# A nanobody against a FimD/PapC C-terminal domain

The target was a FimD/PapC C-terminal domain-containing protein from Morganellaceae.

Target sequence: MLKGEKAFAIIRLADNSYPPFGSIISNAKGRELGIISDDGFAWLTGINPNEEIRVSWGAEQQCVAKLPNKIEPSNKILLLCEK

Starting nanobody, numbered sequentially along the chain: QVQLQESGGGLVQAGGSLRLSCAASGSTSSIIFTGWYRQAPGKEREFVAGIYVSGKIYYADSVKGRFTISRDNAKNTVYLQMNSLKPEDTAVYYCAVFAPIDDDDDDDDDGFTIYWGQGTQVTVSS

The predicted pose of the binder on its target:
């Protein structure tokens, strides 16, 4: 059972690019919480404040981001995803 | 719950074609994304092609122009037409859908997750 908040996120890499479409987003427990869509957008569910998420599109092609200490569903969350 | 059944894999010579099918059953009306991923031996799974409920379609660069994804809503089935196949396309191909979790707890907000098929082997020989 997946508990937590829901939010739209915009995921960016350090060079201001974004993960490829179809990249899979998971939490530290390995639950798959979303998929990267256009321009780094993702609908995330089951997320919690301060939680680490991982975005992956291959073995050496992944990054991690940390969710903010407050998740407000009405706002898009900008996440810096670091390799 | 959503259950997925892939079919259409097999052995084919380079330059040949295969058509993969992903038939979905169960709570299929809430699927927002269906995609194909592949995993070659010793490598991690990679995205191949996907289609959103809106009809918007995406392809990995490595398959653009050779693969076509399509959807038949009446059959709850998504297809991957694979043309001009190369040995590097050899992999197990997995269908995936992003859809709501079927939750026995009737008092909380339901999340979404990715449901995976069992995979179908595609082998391209030279």
């Amino acid at each position: 059972m997946l508990k937590g908040e829901k939010a739209f996120a915009i995921i960016r890499l350090a060079d201001n690019s974004y993960p490829p479409f179809g990249s899979i987003i998971s939490n530290a427990k390995g639950r798959e919480l979303g998929i990267i869509s256009d321009d780094g957008f993702a609908w995330l569910t089951g997320i919690n404040p301060n939680e680490e998420i991982r975005v992956s599109w291959g073995a050496e092609q992944q990054c991690v981001a940390k969710l903010p200490n407050k998740i407000e569903p009405s706002n898009k969350i900008l996440l810096l995803c670091e390799k | 719950q959503v259950q997925l059944q892939e079919s259409g894999g097999g052995l084919v010579q380079a330059g040949g074609s295969l058509r993969l099918s992903c038939a979905a059953s169960g709570s299929t009306s809430s699927i927002i994304f269906t995609g194909w991923y592949r995993q070659a031996p010793g490598k991690e799974r990679e995205f191949v092609a996907g289609i959103y409920v809106s009809g918007k379609i995406y392809y990995a660069d490595s398959v653009k122009g050779r693969f076509t994804i399509s959807r038949d809503n009446a059959k709850n089935t998504v297809y991957l037409q694979m043309n001009s196949l190369k040995p590097e396309d050899t992999a197990v191909y997995y269908c995936a859908v992003f859809a709501p979790i079927d939750d026995d707890d009737d008092d909380d907000d339901d999340g979404f997750t990715i449901y995976w098929g069992q995979g179908t082997q595609v082998t391209v020989s030279s």

All structures and outcomes described here were predicted by a computational model and were not tested experimentally.

## Step 1: Y52F and I114K

With Y52F in CDR2 and I114K in CDR3, the nanobody was predicted to bind far worse than the starting design, which was retained. Binder Tyr52 had touched target Phe21 and hydrogen-bonded to Ser37, while binder Ile114 lay against target Ile24, Glu32 and Ile35. The variant could not be placed reliably. A lysine charge beside the target's isoleucines may have been costly, but this step could not separate that from the lost hydroxyl.

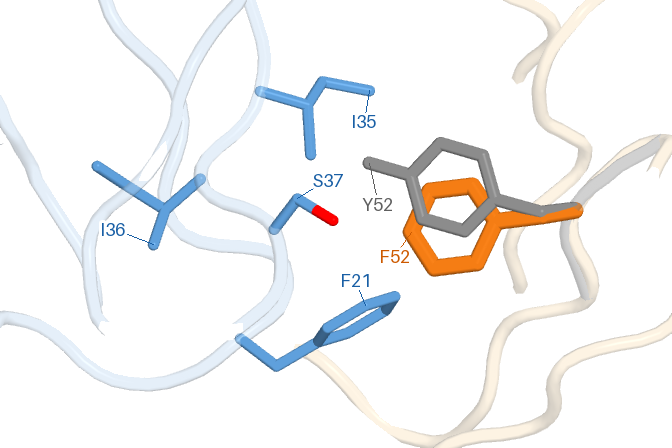
Y52F overlaid on the earlier pose, with the old side chain gray, the new one orange, and target Phe21, Ile35, Ile36 and Ser37 blue. Only one of the repeated predictions is pictured each time, with dashes for its possible hydrogen bonds; the discussion ignores those that don't recur across predictions.

## Step 2: I57Y, Y58D and D110A

I57Y and Y58D in CDR2, with D110A in CDR3, greatly improved the modelled interface, making this the best design so far. Binder Asp58 still met target Phe21 but lost the tyrosine's hydrogen bond to target Asp38. The new Tyr57 and Ala110 only grazed the target. Elsewhere, binder Ile32 and Phe112 reached target Trp43, and binder Tyr52 hydrogen-bonded to the backbone of target Ile35. The gain may have come from the loops settling differently, with no single mutation clearly responsible.

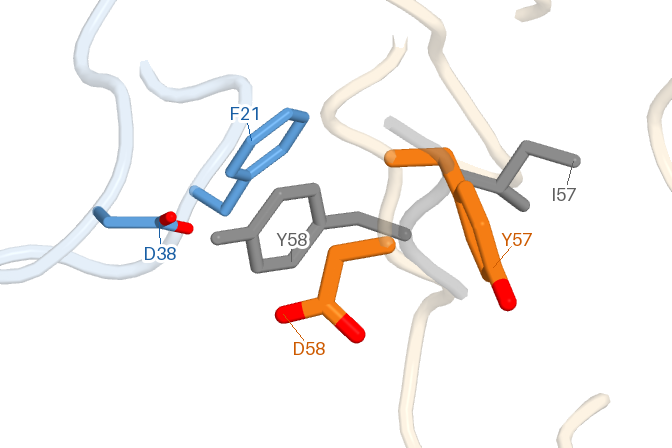
Y58D and I57Y with target Phe21 and Asp38.

## Step 3: G50A and G111R

Predicted binding became far worse with G50A in CDR2 and G111R in CDR3, and both were dropped. Binder Gly50 had brushed target Phe21, and binder Gly111 had lain near target Lys6, Arg31 and Thr45. No dependable complex emerged. Arginine may have been repelled by those basic neighbors, or the added methyl at position 50 may have lacked room.

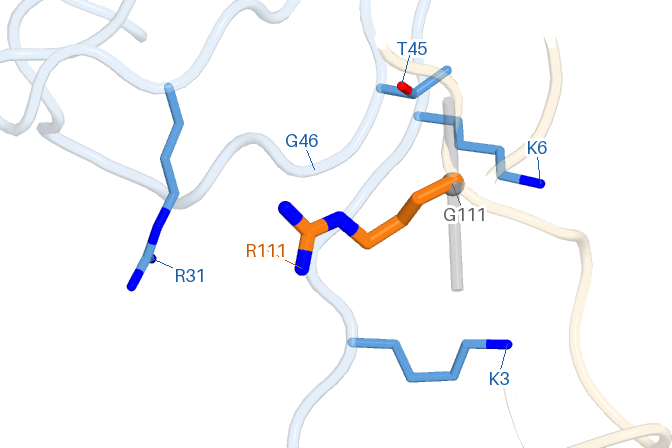
G111R with target Lys3, Lys6, Arg31, Thr45 and Gly46.

## Step 4: F33H, F98R and D107L

The modelled interface deteriorated sharply under F33H in CDR1 and F98R and D107L in CDR3, so none was kept. Binder Arg98 hydrogen-bonded to target Thr45 and the backbones of Leu33 and Trp43, but brought a charge against target Gly34 and Ile35. Those bonds may not have repaid the cost of stripping water from it. Binder His33 and Leu107 also lost contact with target Phe21 and Lys3, respectively, leaving the cause uncertain.

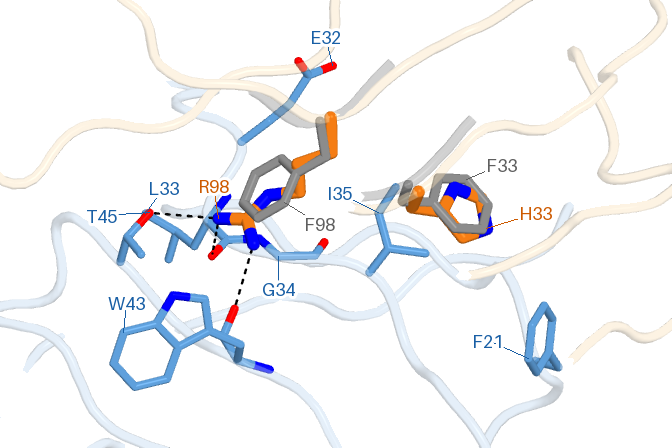
F98R and F33H with target Phe21, Leu33, Gly34, Ile35, Trp43 and Thr45.

## Step 5: Y52D, D58N and I114F

A variant carrying Y52D, D58N and I114F was predicted to bind worse and was set aside. Binder Asp52 kept target Phe21 but lost Ser37 and the bond to the Ile35 backbone. Binder Phe114 met the same partners as isoleucine had, and binder Asn58 gained a hydrogen bond to the backbone of target Phe21. Losing the ring at position 52 was thus a plausible cause.

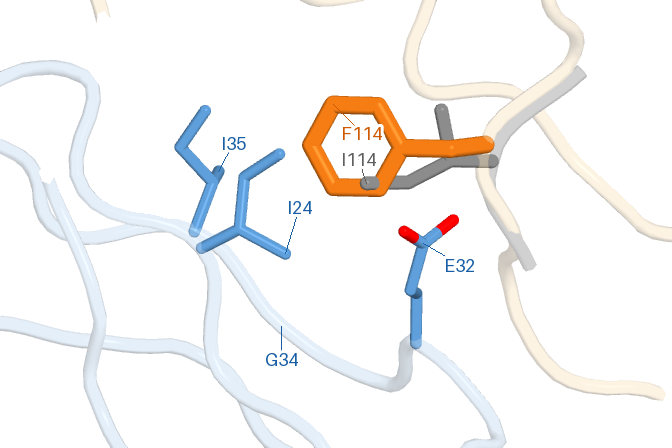
I114F with target Ile24, Glu32, Gly34 and Ile35.

## Step 6: F98W, I101V and G111A

The CDR3 mutations F98W, I101V and G111A worsened predicted binding and were discarded. Binder Trp98 added target Glu32 to the stretch from Leu33 to Ile35 that phenylalanine had covered. Binder Ala111 rested on target Leu2, which the new Val101 skimmed, while framework Glu44 lost its bond to the backbone of target Ala59. The bulky indole may have shifted the fit, but the contacts gave no clear explanation.

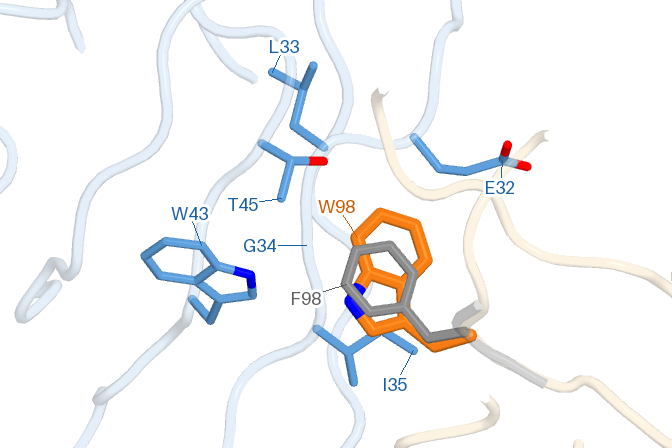
F98W with target Glu32 to Ile35, Trp43 and Thr45.

## Step 7: F98M and G111P

With F98M and G111P, the nanobody was predicted to bind better and became the best design so far. Binder Met98 covered target Gly34 and Ile35, giving up Leu33. Binder Pro111 settled against target Leu2 and Thr45, and the backbone of neighboring binder Ala110 gained a hydrogen bond to target Lys6. Proline restricts backbone motion and may have held CDR3 in a suitable shape, although its effect was not isolated.

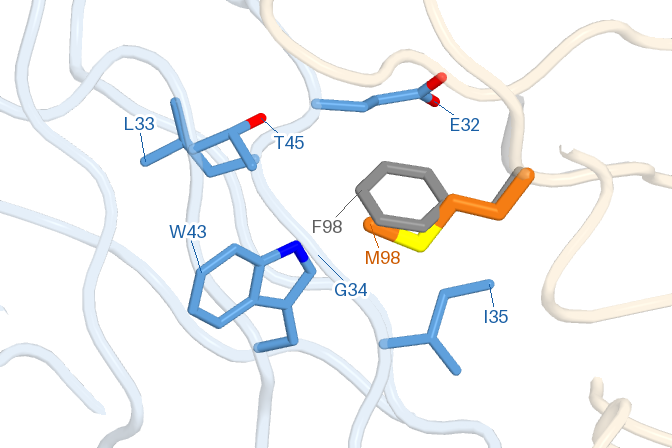
F98M with target Glu32 to Ile35, Trp43 and Thr45.

## Step 8: M98F and F112Y

M98F and F112Y left predicted binding about the same, and the step 7 design stood. Binder Phe98 regained target Leu33. Binder Tyr112 kept its contact and backbone hydrogen bond with target Thr45, though not the bond to Arg31. Unless the two mutations offset each other, methionine had little advantage over phenylalanine, hinting that proline had mattered more in the preceding step.

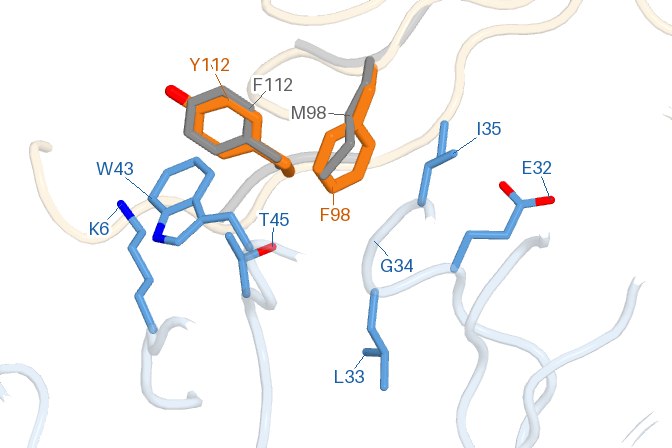
F112Y and M98F with target Lys6, Glu32 to Ile35, Trp43 and Thr45.

## Step 9: Y52P, D58L and I114L

Together, Y52P, D58L and I114L made the modelled interface far worse and were rejected. The leucines at binder positions 58 and 114 retained their predecessors' partners. Binder Pro52 still touched target Phe21, but no longer reached Ser37 or the Ile35 backbone. Proline removed the aromatic surface and may also have distorted CDR2.

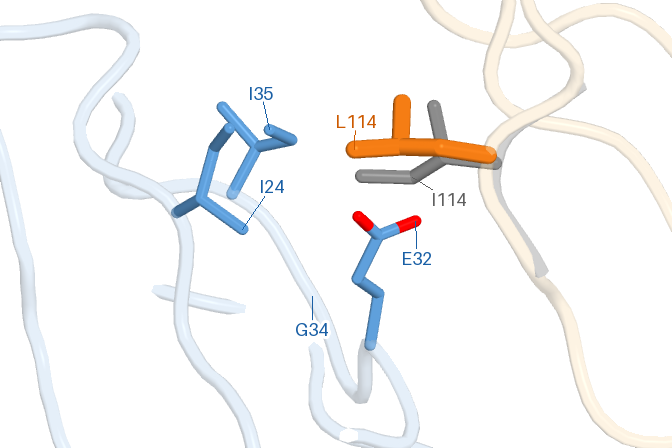
I114L with target Ile24, Glu32, Gly34 and Ile35.

## Step 10: Y52N, Y57H and I101N

The combination of Y52N, Y57H and I101N was predicted to bind far worse and went no further. Binder Asn52 lost target Phe21 and the bond to Ile35, making only glancing contact with Ser37 and Asp38. Binder positions 57 and 101 had been marginal contacts beforehand. As in steps 5 and 9, the pattern suggested that a small side chain at position 52 left the surface around target Phe21 poorly covered.

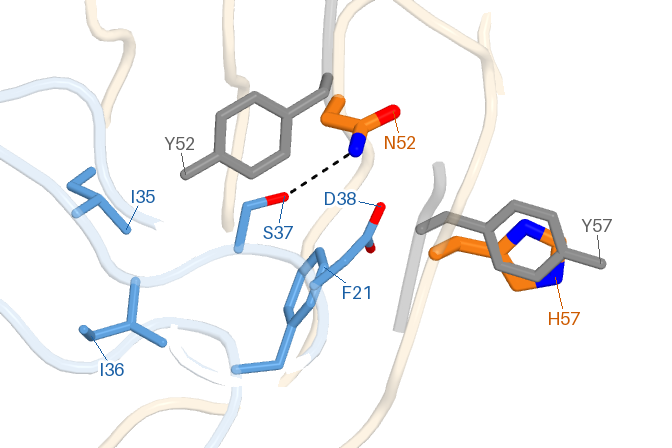
Y52N and Y57H with target Phe21 and Ile35 to Asp38.

## Step 11: Y52F and K56Q

The modelled interface improved with Y52F and K56Q in CDR2, and both entered the best design so far. Binder Phe52 gave up tyrosine's hydrogen bond but lay against target Ile35 and Ile36 as well as Phe21 and Ser37. Binder Gln56 remained peripheral, like the lysine before it. The gain came even though binder Phe33 lost target Phe21 and binder Asp58 now sat near the like charge of target Asp38.

Without its hydroxyl, the ring may have seated more closely, though K56Q could have contributed. The result also pointed to I114K as the likelier cause of the loss in step 1.

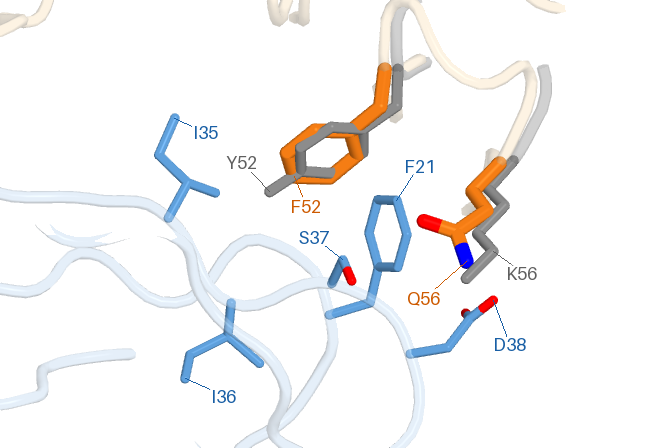
Y52F and K56Q with target Phe21 and Ile35 to Asp38.

## Step 12: D105E and D109W

Predicted binding hardly changed with D105E and D109W in CDR3, and neither was adopted. Binder position 105 had no lasting target contact with either acid. Binder Trp109 leaned on target Lys3, whereas aspartate had grazed target Lys6. This part of the loop appeared to contribute little, even with a large ring added.

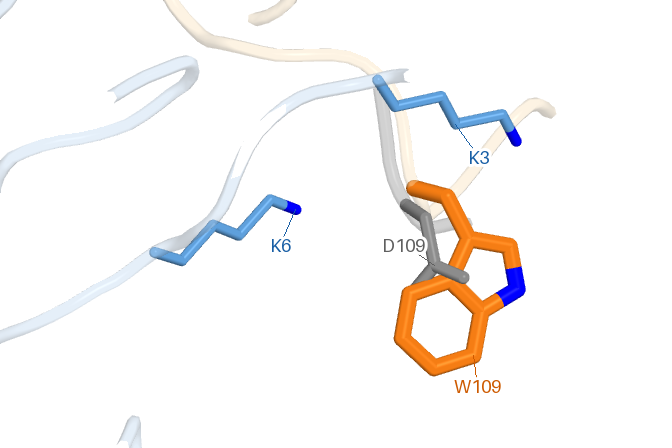
D109W with target Lys3 and Lys6.

## Step 13: D58T and I114K

After D58T and I114K, the nanobody was predicted to bind far worse, so the step 11 design remained. Threonine removed a negative charge near target Asp38, yet the variant had no reliable placement. Both variants containing binder Lys114 had now behaved this way. The likely reading was that target Ile24 and Ile35 needed a nonpolar partner, and that nearby target Glu32 could not compensate for burying a lysine.

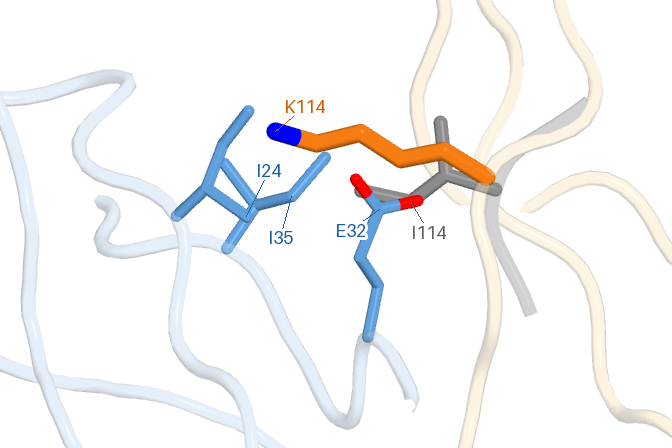
I114K overlaid on the earlier pose, with target Ile24, Glu32 and Ile35.

## Step 14: F33M, A110T and P111F

The modelled interface held roughly level with F33M, A110T and P111F, which were not carried forward. Binder Met33 preserved the contact with target Ile35. Binder Phe111 spread across target Leu2, Lys3, Gly4, Lys6, Thr45 and Gly46. However, binder Thr110 lacked the backbone bond to target Lys6, and binder Phe112 no longer rested on target Thr45. Gains and losses may have cancelled.

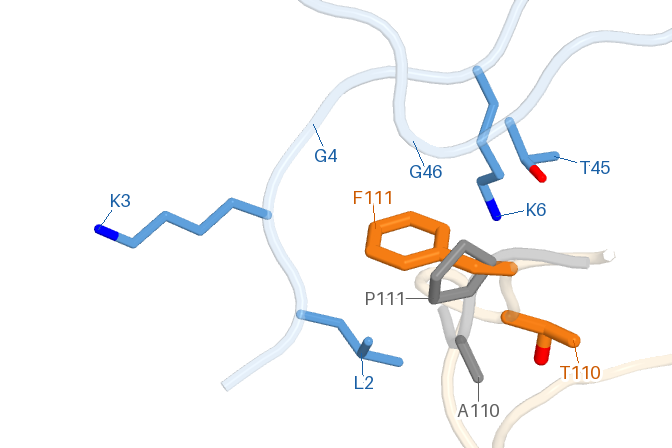
P111F and A110T with target Leu2 to Gly4, Lys6, Thr45 and Gly46.

## Step 15: M98L and I101V

M98L and I101V made no appreciable difference to predicted binding, leaving the best design so far in place. Binder Leu98 still covered target Gly34 and Ile35, and binder Val101 still met target Leu2. Target Lys6 exchanged its hydrogen bond with binder Ala110 for a salt bridge with binder Asp109. Both mutated positions seemed to accept a similar nonpolar side chain.

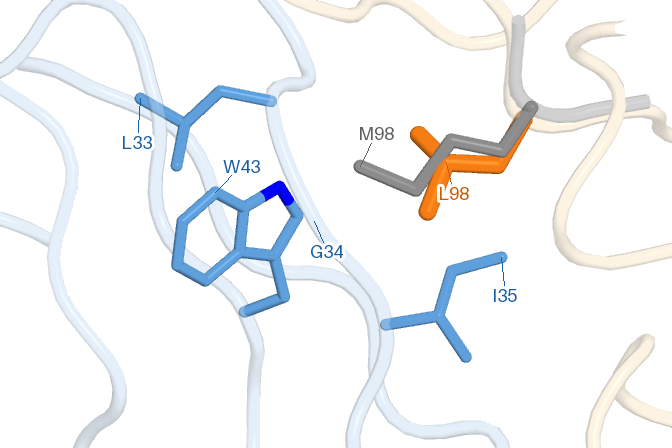
M98L with target Leu33, Gly34, Ile35 and Trp43.

## Step 16: F52I and I114V

Under F52I and I114V the modelled interface deteriorated, and both were dropped. Binder Ile52 retained only target Phe21, losing Ile35, Ile36 and Ser37. Binder Val114 gained a backbone hydrogen bond with target Glu32 but fell short of Ile24. Each smaller side chain covered less of the target, suggesting that reach mattered as well as hydrophobicity.

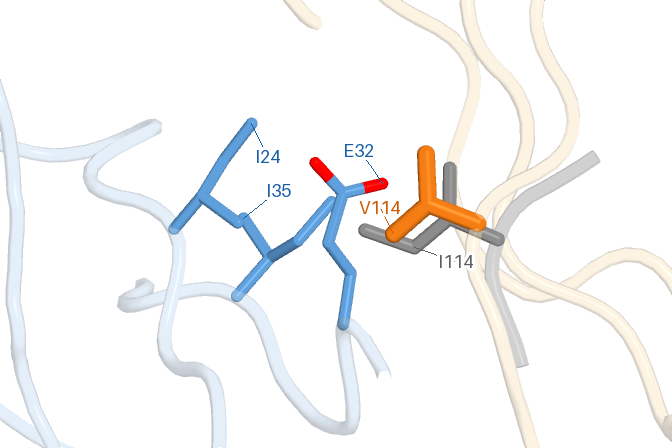
I114V with target Ile24, Glu32 and Ile35.

## Step 17: F33L and F52Y

The variant with F33L and F52Y was predicted to bind far worse and was discarded. Binder Phe33 and Phe52 had both touched target Ile35, and no trustworthy complex was obtained without them. Tyr52 had been tolerated in earlier designs, so suspicion fell on Leu33 or the combination. Branched leucine may have fitted poorly where a flat ring or flexible methionine had been accommodated.

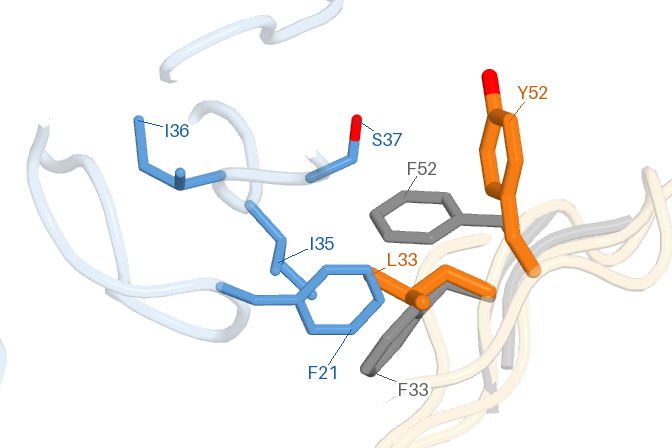
F52Y and F33L overlaid on the earlier pose, with target Phe21 and Ile35 to Ser37.

## Step 18: M98K and T113I

M98K and T113I in CDR3 worsened predicted binding and were not kept. Binder Lys98 hydrogen-bonded to target Thr45 and the Leu33 backbone, while binder Ile113 lost threonine's faint contacts. Binder Pro111 and Ile114 also parted from target Thr45 and Ile24, respectively. As with arginine in step 4, a positive charge at position 98 may have cost more than its hydrogen bonds returned.

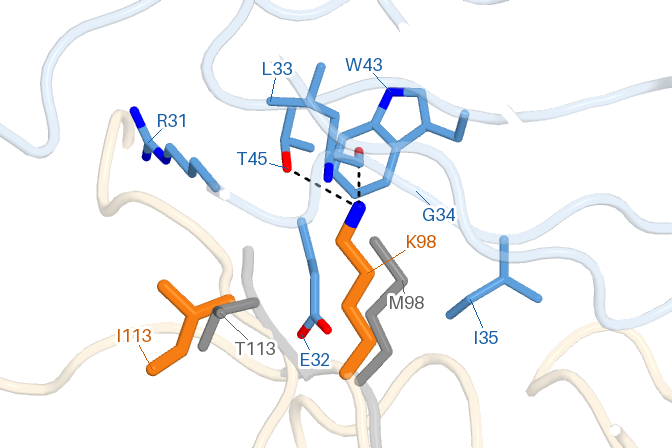
M98K and T113I with target Arg31 to Ile35, Trp43 and Thr45.

## The final design

The best design overall came from step 11 and carried Y52F, K56Q, I57Y, Y58D, F98M, D110A and G111P. It was predicted to bind far better than the starting nanobody, and its interface was modelled with confidence.

Final sequence: QVQLQESGGGLVQAGGSLRLSCAASGSTSSIIFTGWYRQAPGKEREFVAGIFVSGQYDYADSVKGRFTISRDNAKNTVYLQMNSLKPEDTAVYYCAVMAPIDDDDDDDDAPFTIYWGQGTQVTVSS

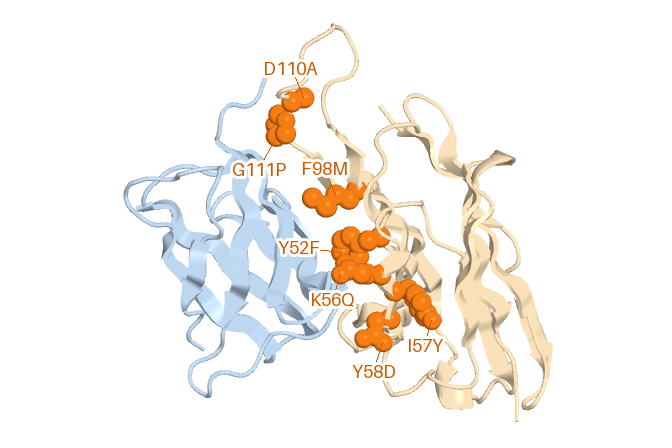
The final complex, with the target pale blue, the binder pale orange and side chains differing from the start as orange spheres.

## What this target wants from a binder

The predictions favored nonpolar coverage of target Phe21, Ile24 and the strand around Ile35. On the binder, that meant an aromatic ring at position 52, preferably phenylalanine, and a side chain with isoleucine's reach at 114. Methionine, leucine or phenylalanine served at 98, and phenylalanine or methionine at 33.

Around this core, the favored binder combined Tyr57, Asp58 and Ala110, and set Pro111 against target Leu2 and Thr45, with CDR3 backbone hydrogen bonds to target Lys6 and Thr45. Framework Tyr37, Phe47 and Trp116, never mutated, covered target Phe21, Gly22 and Ile24.

The predictions disfavored variants with a positive charge at binder position 98, 111 or 114, a nonaromatic residue at 52, tryptophan at 98, or leucine or histidine at 33. Because mutations always came in groups, each preference remained an inference. Overall, well-fitted nonpolar contact tended to fare better than extra hydrogen bonds from a charged side chain.